Recognition of a helical surface on an HPt domain by a nanobody

The site on this HPt domain-containing protein from Rhodobacterales posed a problem of mixed chemistry. Its helices presented leucines, an isoleucine and a phenylalanine close to acidic side chains, histidines and glycines. A binder had to cover the nonpolar surface without depriving the polar groups of partners.

The target sequence was: MEVPMLDRRQIERLRSDLGHAELKKIANLFAAEARETLATLSTERDPDHRDMHLHGLCGSARTLGLSSLAAACQRGESAAELGRRVEQSLAAFAALTRVR

The starting nanobody, of 125 residues, was: EVQLVESGGGLVEAGGSLRLSCVASGLTEYIQSSAWFRQVPGQEREFVSHIRSDDGITYYADSVKGRFTISRDNAKNAMYLQMNELKPDDTAVYYCAANLLALSGPGSPRFYAFWGQGTQVTVSS

Structure prediction before any mutation:
């Protein structure tokens, strides 16, 4: 079964509970950390450190309702593929959560 | 919104102990990362310790490793910093910080979305 790009129910819950300004702030922090994590993954050789980074990225993606990205992290896709998914997911998230 | 309130600071002699508490209110079920930072006037905030909610993994700054212990009590929405063998160099304002994201490492202050107002710890020689 195909995993949707976004978990709309989770995102709507976040929007309702946090409000727009805080949700936008959290999404911007996610973007920054995800990019740092992926840069680290591209050069990290220690399997335990790699797993720790992927676990964090996966958890953050689940929290923001980035369902496809979370699934890709769990499958262990490459840093390059995860990078593309991060950008696609953030674009979709921004479009879904745009005010007015 | 998430609000964080620190307590437990004070004056203590070198070699003594203190336990800091950080109580969260609001949307606490969303918190995935919790941390302590400290700041001496005129300096940037310094990472002290971090705990992840989902797997309980902890991180410590080298300067406090072995002396400080971070822990969390989910039932009370509280995070603690047990500080033992305190040194004058530990004197600072201690801040708790939190994020809804499961941060992958100690991180810099810029990665934390929510902050308390701080509690003063003073260690006399």
């Amino acid at each position: 079964m195909e995993v949707p790009m976004l978990d709309r129910r989770q995102i709507e819950r976040l929007r309702s509970d946090l409000g727009h300004a805080e949700l936008k702030k959290i999404a911007n922090l996610f973007a920054a950390e995800a990019r740092e994590t992926l840069a680290t993954l591209s050069t990290e050789r220690d399997p335990d450190h790699r797993d720790m980074h992927l676990h964090g990225l996966c958890g953050s993606a689940r929290t923001l309702g980035l369902s496809s990205l979370a699934a890709a992290c769990q499958r262990g896709e490459s840093a390059a593929e995860l990078g593309r998914r991060v950008e696609q997911s953030l674009a979709a998230f921004a479009a879904l959560t745009r005010v007015r | 919104e998430v609000q964080l309130v620190e307590s437990g600071g004070g004056l203590v002699e070198a070699g003594g102990s203190l336990r800091l508490s950080c109580v969260a209110s609001g949307l606490t079920e969303y918190i995935q990362s919790s941390a302590w930072f400290r700041q001496v006037p005129g300096q940037e905030r310094e990472f002290v310790s971090h705990i992840r909610s989902d797997d309980g993994i902890t991180y410590y700054a080298d300067s406090v490793k072995g002396r400080f212990t971070i822990s969390r009590d989910n039932a009370k929405n509280a995070m603690y910093l047990q500080m033992n063998e305190l040194k004058p160099d530990d004197t600072a304002v201690y801040y708790c910080a939190a994020n809804l994201l499961a941060l992958s490492g100690p991180g810099s202050p810029r990665f934390y979305a929510f902050w308390g107002q701080g509690t003063q710890v003073t260690v006399s020689s």

All structures and binding effects here were computed, and only experiments could confirm them. Residues are numbered sequentially along each chain, without an antibody numbering scheme. Each round tested a binder mutation against the baseline, the best design up to that point.

In round 1, when Y to K at position 59 was introduced, predicted binding was essentially unchanged. This CDR2 tyrosine had rested against target M52, whereas lysine found no lasting partner. The contact appeared dispensable, and the baseline stood.

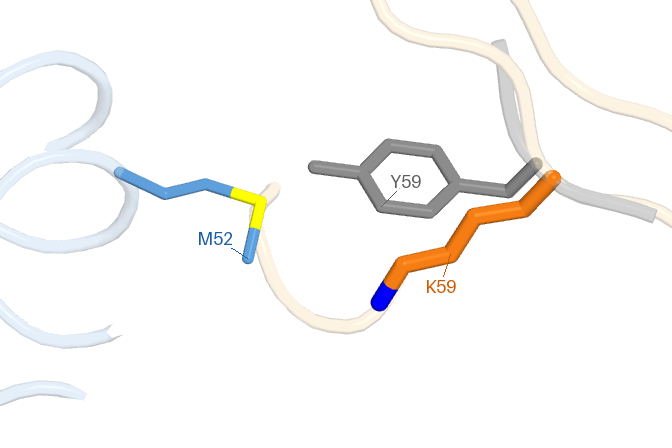
Y to K at position 59 near target M52, with the old side chain gray, the new one orange and target residues blue. Throughout, dashed lines are the polar contacts of just the one model drawn; only those that persist from model to model count as bonds in the text.

Round 2 tested S to T at position 53, with no appreciable consequence for predicted binding. Neither side chain at this CDR2 position held a steady contact with the target. Binder R52 and I57 reached target M52, and binder A102 met target G56, while binder A113 lost its backbone hydrogen bond to target K25. These shifts may have offset one another, and serine was retained.

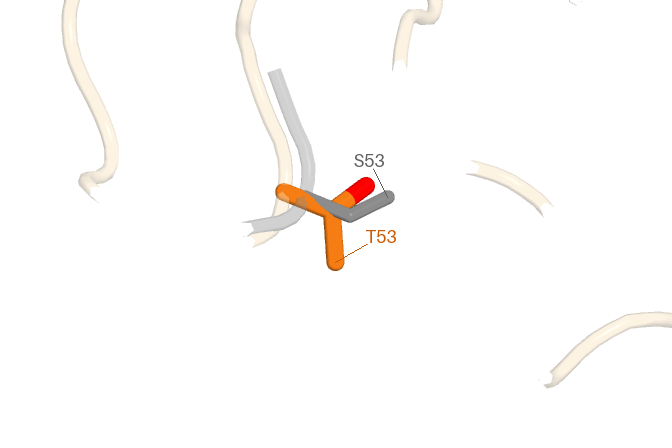
S to T at position 53, with no target residue near enough to draw.

In round 3, F to S at position 111 was expected to leave binding about as it was. The CDR3 phenylalanine had lain across target A32, E33 and E36, while serine only grazed target L29. The salt bridge from binder R110 to target E36 and the packing of binder F114 on target I26 also disappeared. New contacts with target M52 and G56 may have compensated, but phenylalanine stayed.

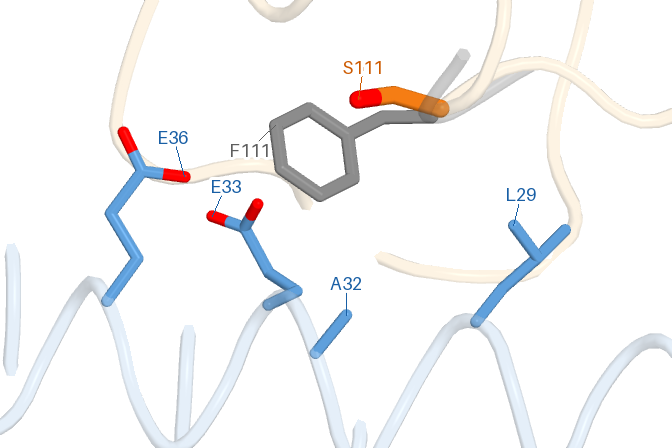
F to S at position 111, with target L29, A32, E33 and E36.

In round 4, L to F at position 27 was predicted to be neutral for binding. The ring packed against target D17 and L18, as the CDR1 leucine had. Binder A102 gained contact with target G56, but binder Y30 let go of target R13, and binder L100 of target L18. The larger side chain offered no evident advantage and was not adopted.

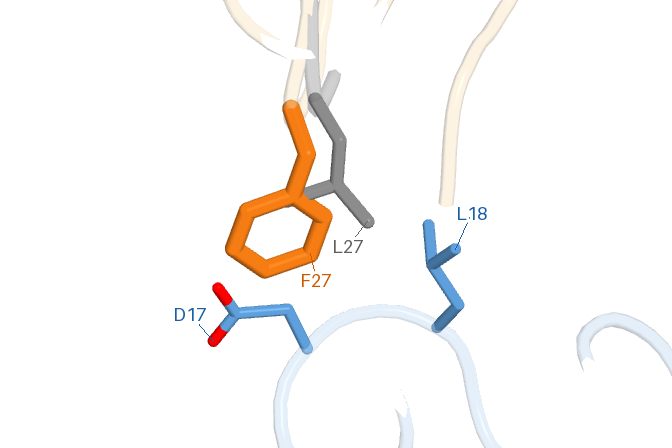
L to F at position 27, beside target D17 and L18.

As for S to N at position 104, in round 5, the modelled nanobody bound about as well as before. Asparagine reproduced the hydrogen bonds of this CDR3 serine to target E33 and T37 and its packing on target H53. Either small polar side chain seemed able to serve, and serine remained.

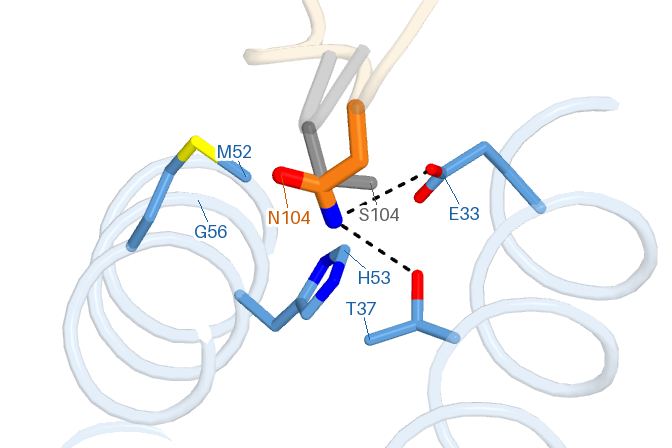
S to N at position 104, among target E33, T37, M52, H53 and G56.

When F to W at position 111 was introduced in round 6, computed binding hardly changed. Tryptophan covered target A32, E33 and E36 just as phenylalanine did. Its larger ring engaged no new partner, and the baseline was kept.

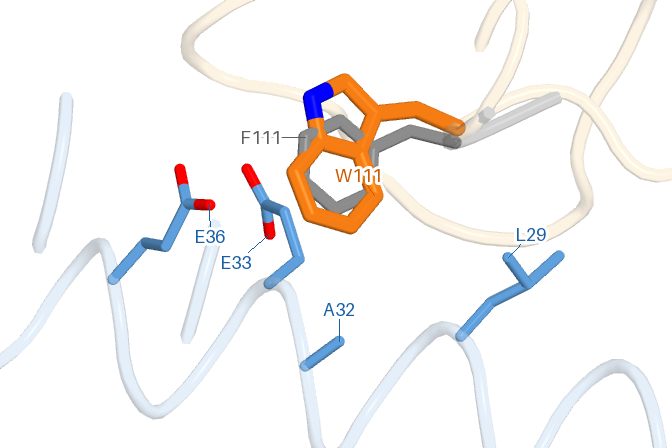
F to W at position 111, with target L29, A32, E33 and E36.

Round 7 tested L to N at position 101, and the predicted consequence was a loss of binding strength. The CDR3 leucine had nestled among target I26, L29, F30, S60 and L64. The mutant gave no reliable bound structure, so its contacts could not be read. An amide probably suited this largely nonpolar pocket poorly, since it would shed water and find few hydrogen-bonding partners in return. Leucine was retained.

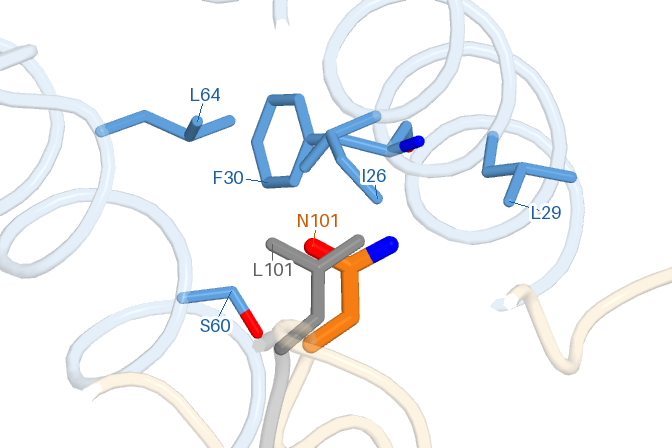
L to N at position 101, with target I26, L29, F30, S60 and L64.

In round 8, A to I at position 102 was expected to improve binding. Isoleucine preserved this CDR3 residue's backbone hydrogen bond to target S60 and added packing on target G56 and G59. Glycines leave a shallow hollow on a helix, which the branched side chain plausibly filled. Elsewhere, binder Y30 lost its hold on target R13, and binder E29 no longer sat close to the like charge of target D17. The mutation entered the baseline.

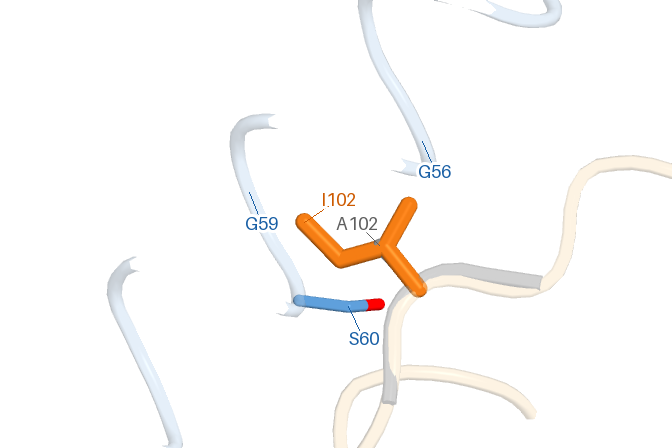
A to I at position 102, beside target G56, G59 and S60.

In round 9, R to G at position 110 was unfavorable for predicted binding. The CDR3 arginine had formed a salt bridge with target E36, whereas glycine merely brushed target L29. Binder S104 also lost a hydrogen bond to target E33, and binder E29 again approached target D17. Because the bridge had vanished without net cost in round 3, a loosening of the loop by glycine may have contributed. Arginine stayed.

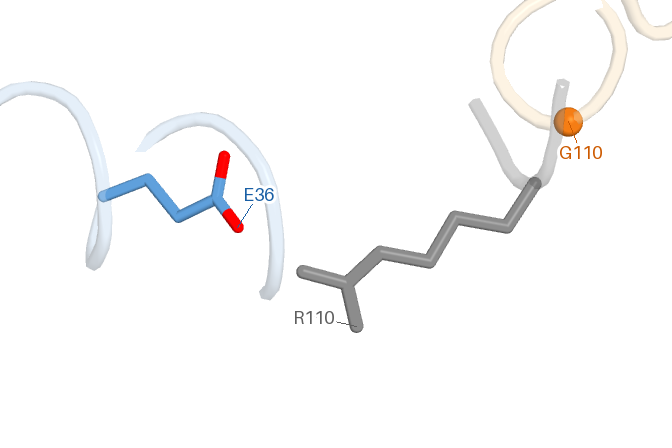
R to G at position 110, near target E36.

As for I to E at position 102, in round 10, the nanobody was computed to bind worse. Glutamate kept the backbone bond to target S60 and formed a hydrogen bond with target H55, but gave up the packing on target G56 and G59. Binder L27 also slipped off target L18. The polar contact apparently could not replace nonpolar cover, and isoleucine was kept.

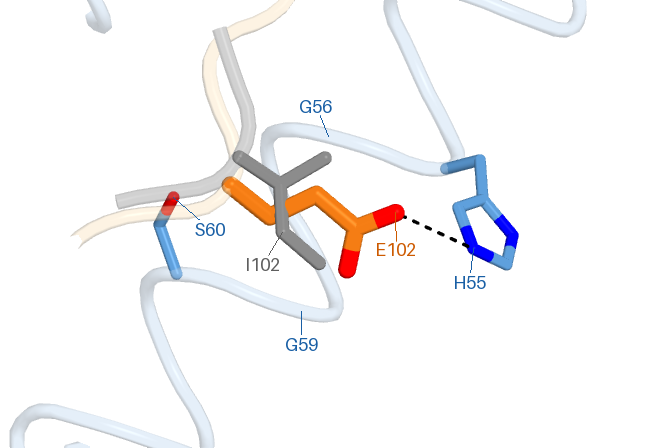
I to E at position 102, with target H55, G56, G59 and S60.

When S to G at position 53 was introduced in round 11, predicted binding improved. Neither residue made steady contact with the target, and the only other change, binder E29 nearing target D17, brought like charges together. The contacts therefore did not explain the gain. Glycine may have allowed CDR2 a backbone shape less accessible to serine or threonine, and it was carried forward.

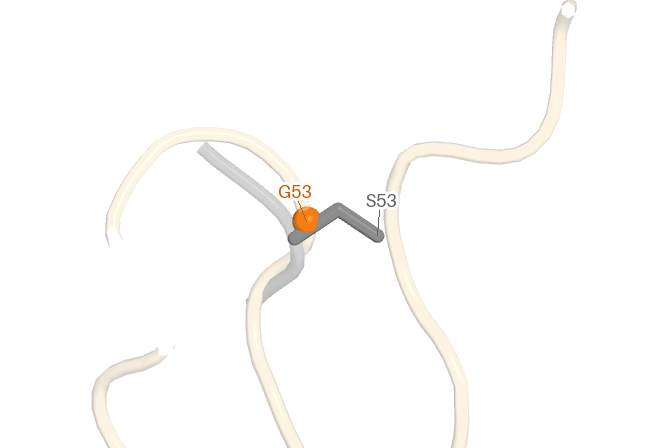
S to G at position 53, with no target residue within drawing range.

Round 12 tested G to S at position 105, and the consequence was a large gain in predicted binding. Serine kept the backbone hydrogen bond from this CDR3 position to target E33 and also packed against that residue. Its neighbor, binder S104, gained packing on target T37 and G56 and a backbone hydrogen bond to target H53, while binder E29 drew away from target D17. Replacing a flexible glycine probably steadied the loop in a closer fit. This design became the baseline.

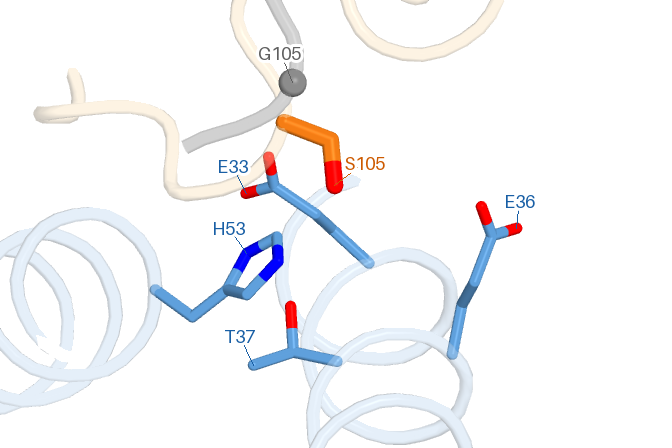
G to S at position 105, with target E33, E36, T37 and H53.

In round 13, Y to F at position 112 was expected to make little difference to binding. Both rings at this CDR3 position only skimmed target L29, although binder F114 picked up a contact with target E22. The hydroxyl seemed to matter little, and tyrosine remained.

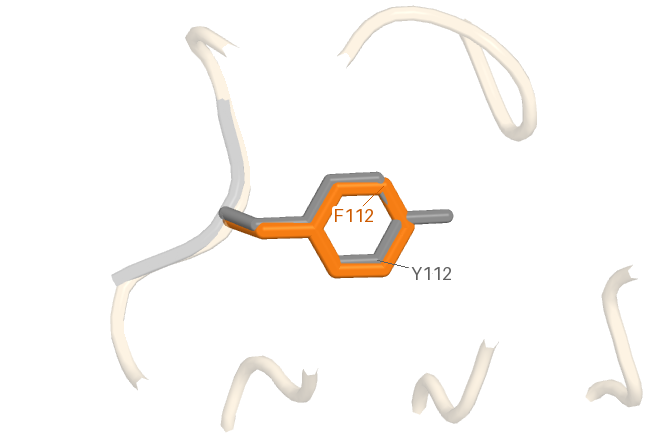
Y to F at position 112, with no target residue close enough to show.

In round 14, I to A at position 102 was predicted to be strongly unfavorable for binding. Alanine made only glancing contact with target E33, G56 and S60, without the packing over the glycines or the backbone hydrogen bond. This reversal of round 8 supported the inference that the position needed nonpolar bulk, even in the improved loop. Isoleucine stayed.

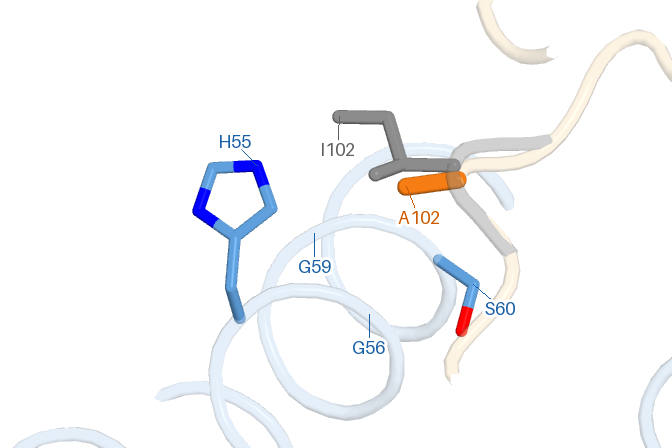
I to A at position 102, with target H55, G56, G59 and S60.

As for S to R at position 108, in round 15, the modelled nanobody bound much as before. The CDR3 serine had scarcely reached target E36, and arginine formed a salt bridge with it. Binder R110 already paired with that glutamate, and exposed ion pairs often barely repay the cost of displacing water, which could explain the indifference. The baseline stood.

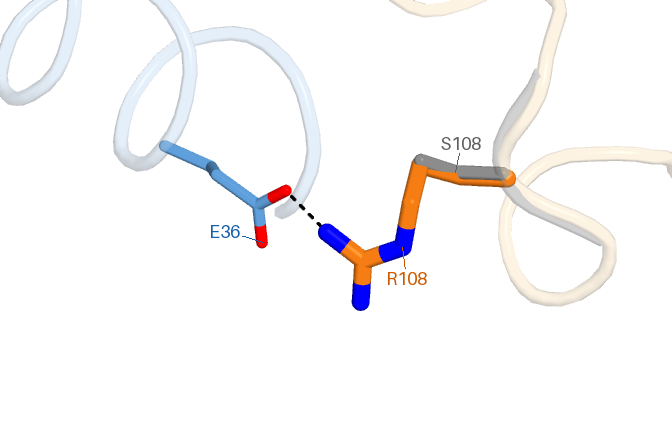
S to R at position 108, near target E36.

When F to K at position 111 was introduced in round 16, predicted binding was greatly weakened. Lysine exchanged the ring's packing on target A32, E33 and E36 for salt bridges with those glutamates. Binder L101 gained contact with target L29, but binder R52 and Y59 lost theirs with target H55 and M52. Serine had been tolerated here in the starting design, so loss of the ring was an incomplete explanation. The added charge may have shifted the binding pose, or the improved loop may have relied more on the ring. Phenylalanine was retained.

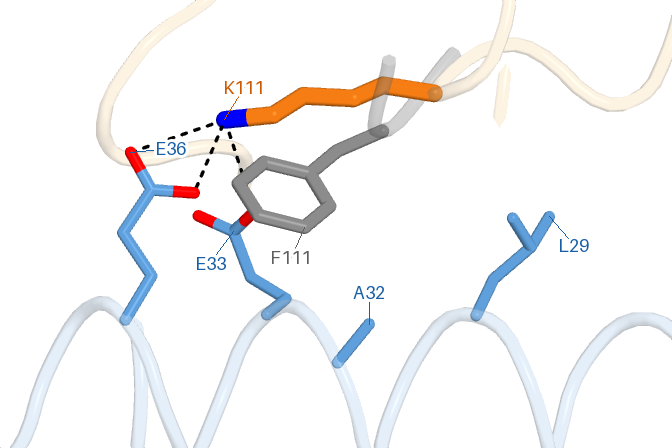
F to K at position 111, with target L29, A32, E33 and E36.

The best design was that of round 12, combining S to G at position 53, A to I at position 102 and G to S at position 105. It was predicted to bind far better than the starting nanobody, with a confidently modelled interface.

Its sequence was: EVQLVESGGGLVEAGGSLRLSCVASGLTEYIQSSAWFRQVPGQEREFVSHIRGDDGITYYADSVKGRFTISRDNAKNAMYLQMNELKPDDTAVYYCAANLLILSSPGSPRFYAFWGQGTQVTVSS

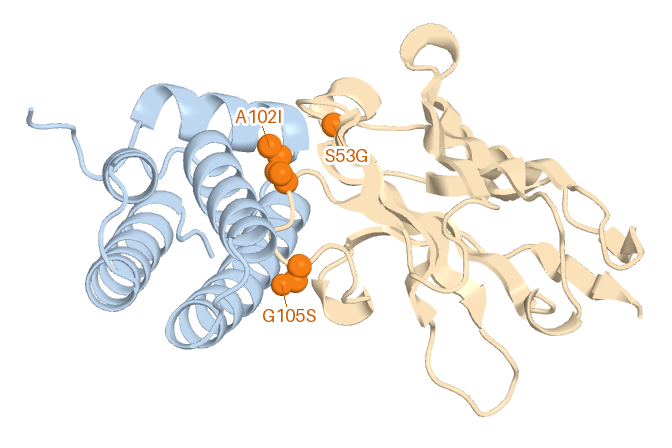
The final complex, with the target pale blue, the binder pale orange and the side chains that differ from the start as orange spheres.

The predictions favored an interface carried mainly by CDR3. Binder position 101 called for a nonpolar side chain such as leucine in the pocket around target I26, F30 and L64, and position 102 for one such as isoleucine over target G56 and G59. A small polar residue at binder position 104 and serine at 105 suited the surface around target E33, T37 and H53. Arginine was preferred to glycine at binder position 110, an aromatic ring was a safe choice at 111, and glycine was favored at 53 without a steady target contact. The choices to avoid were asparagine at 101, alanine or glutamate at 102, glycine at 105 or 110, and lysine at 111. Close packing and a well-seated loop appeared to count for more than additional salt bridges to the target's glutamates.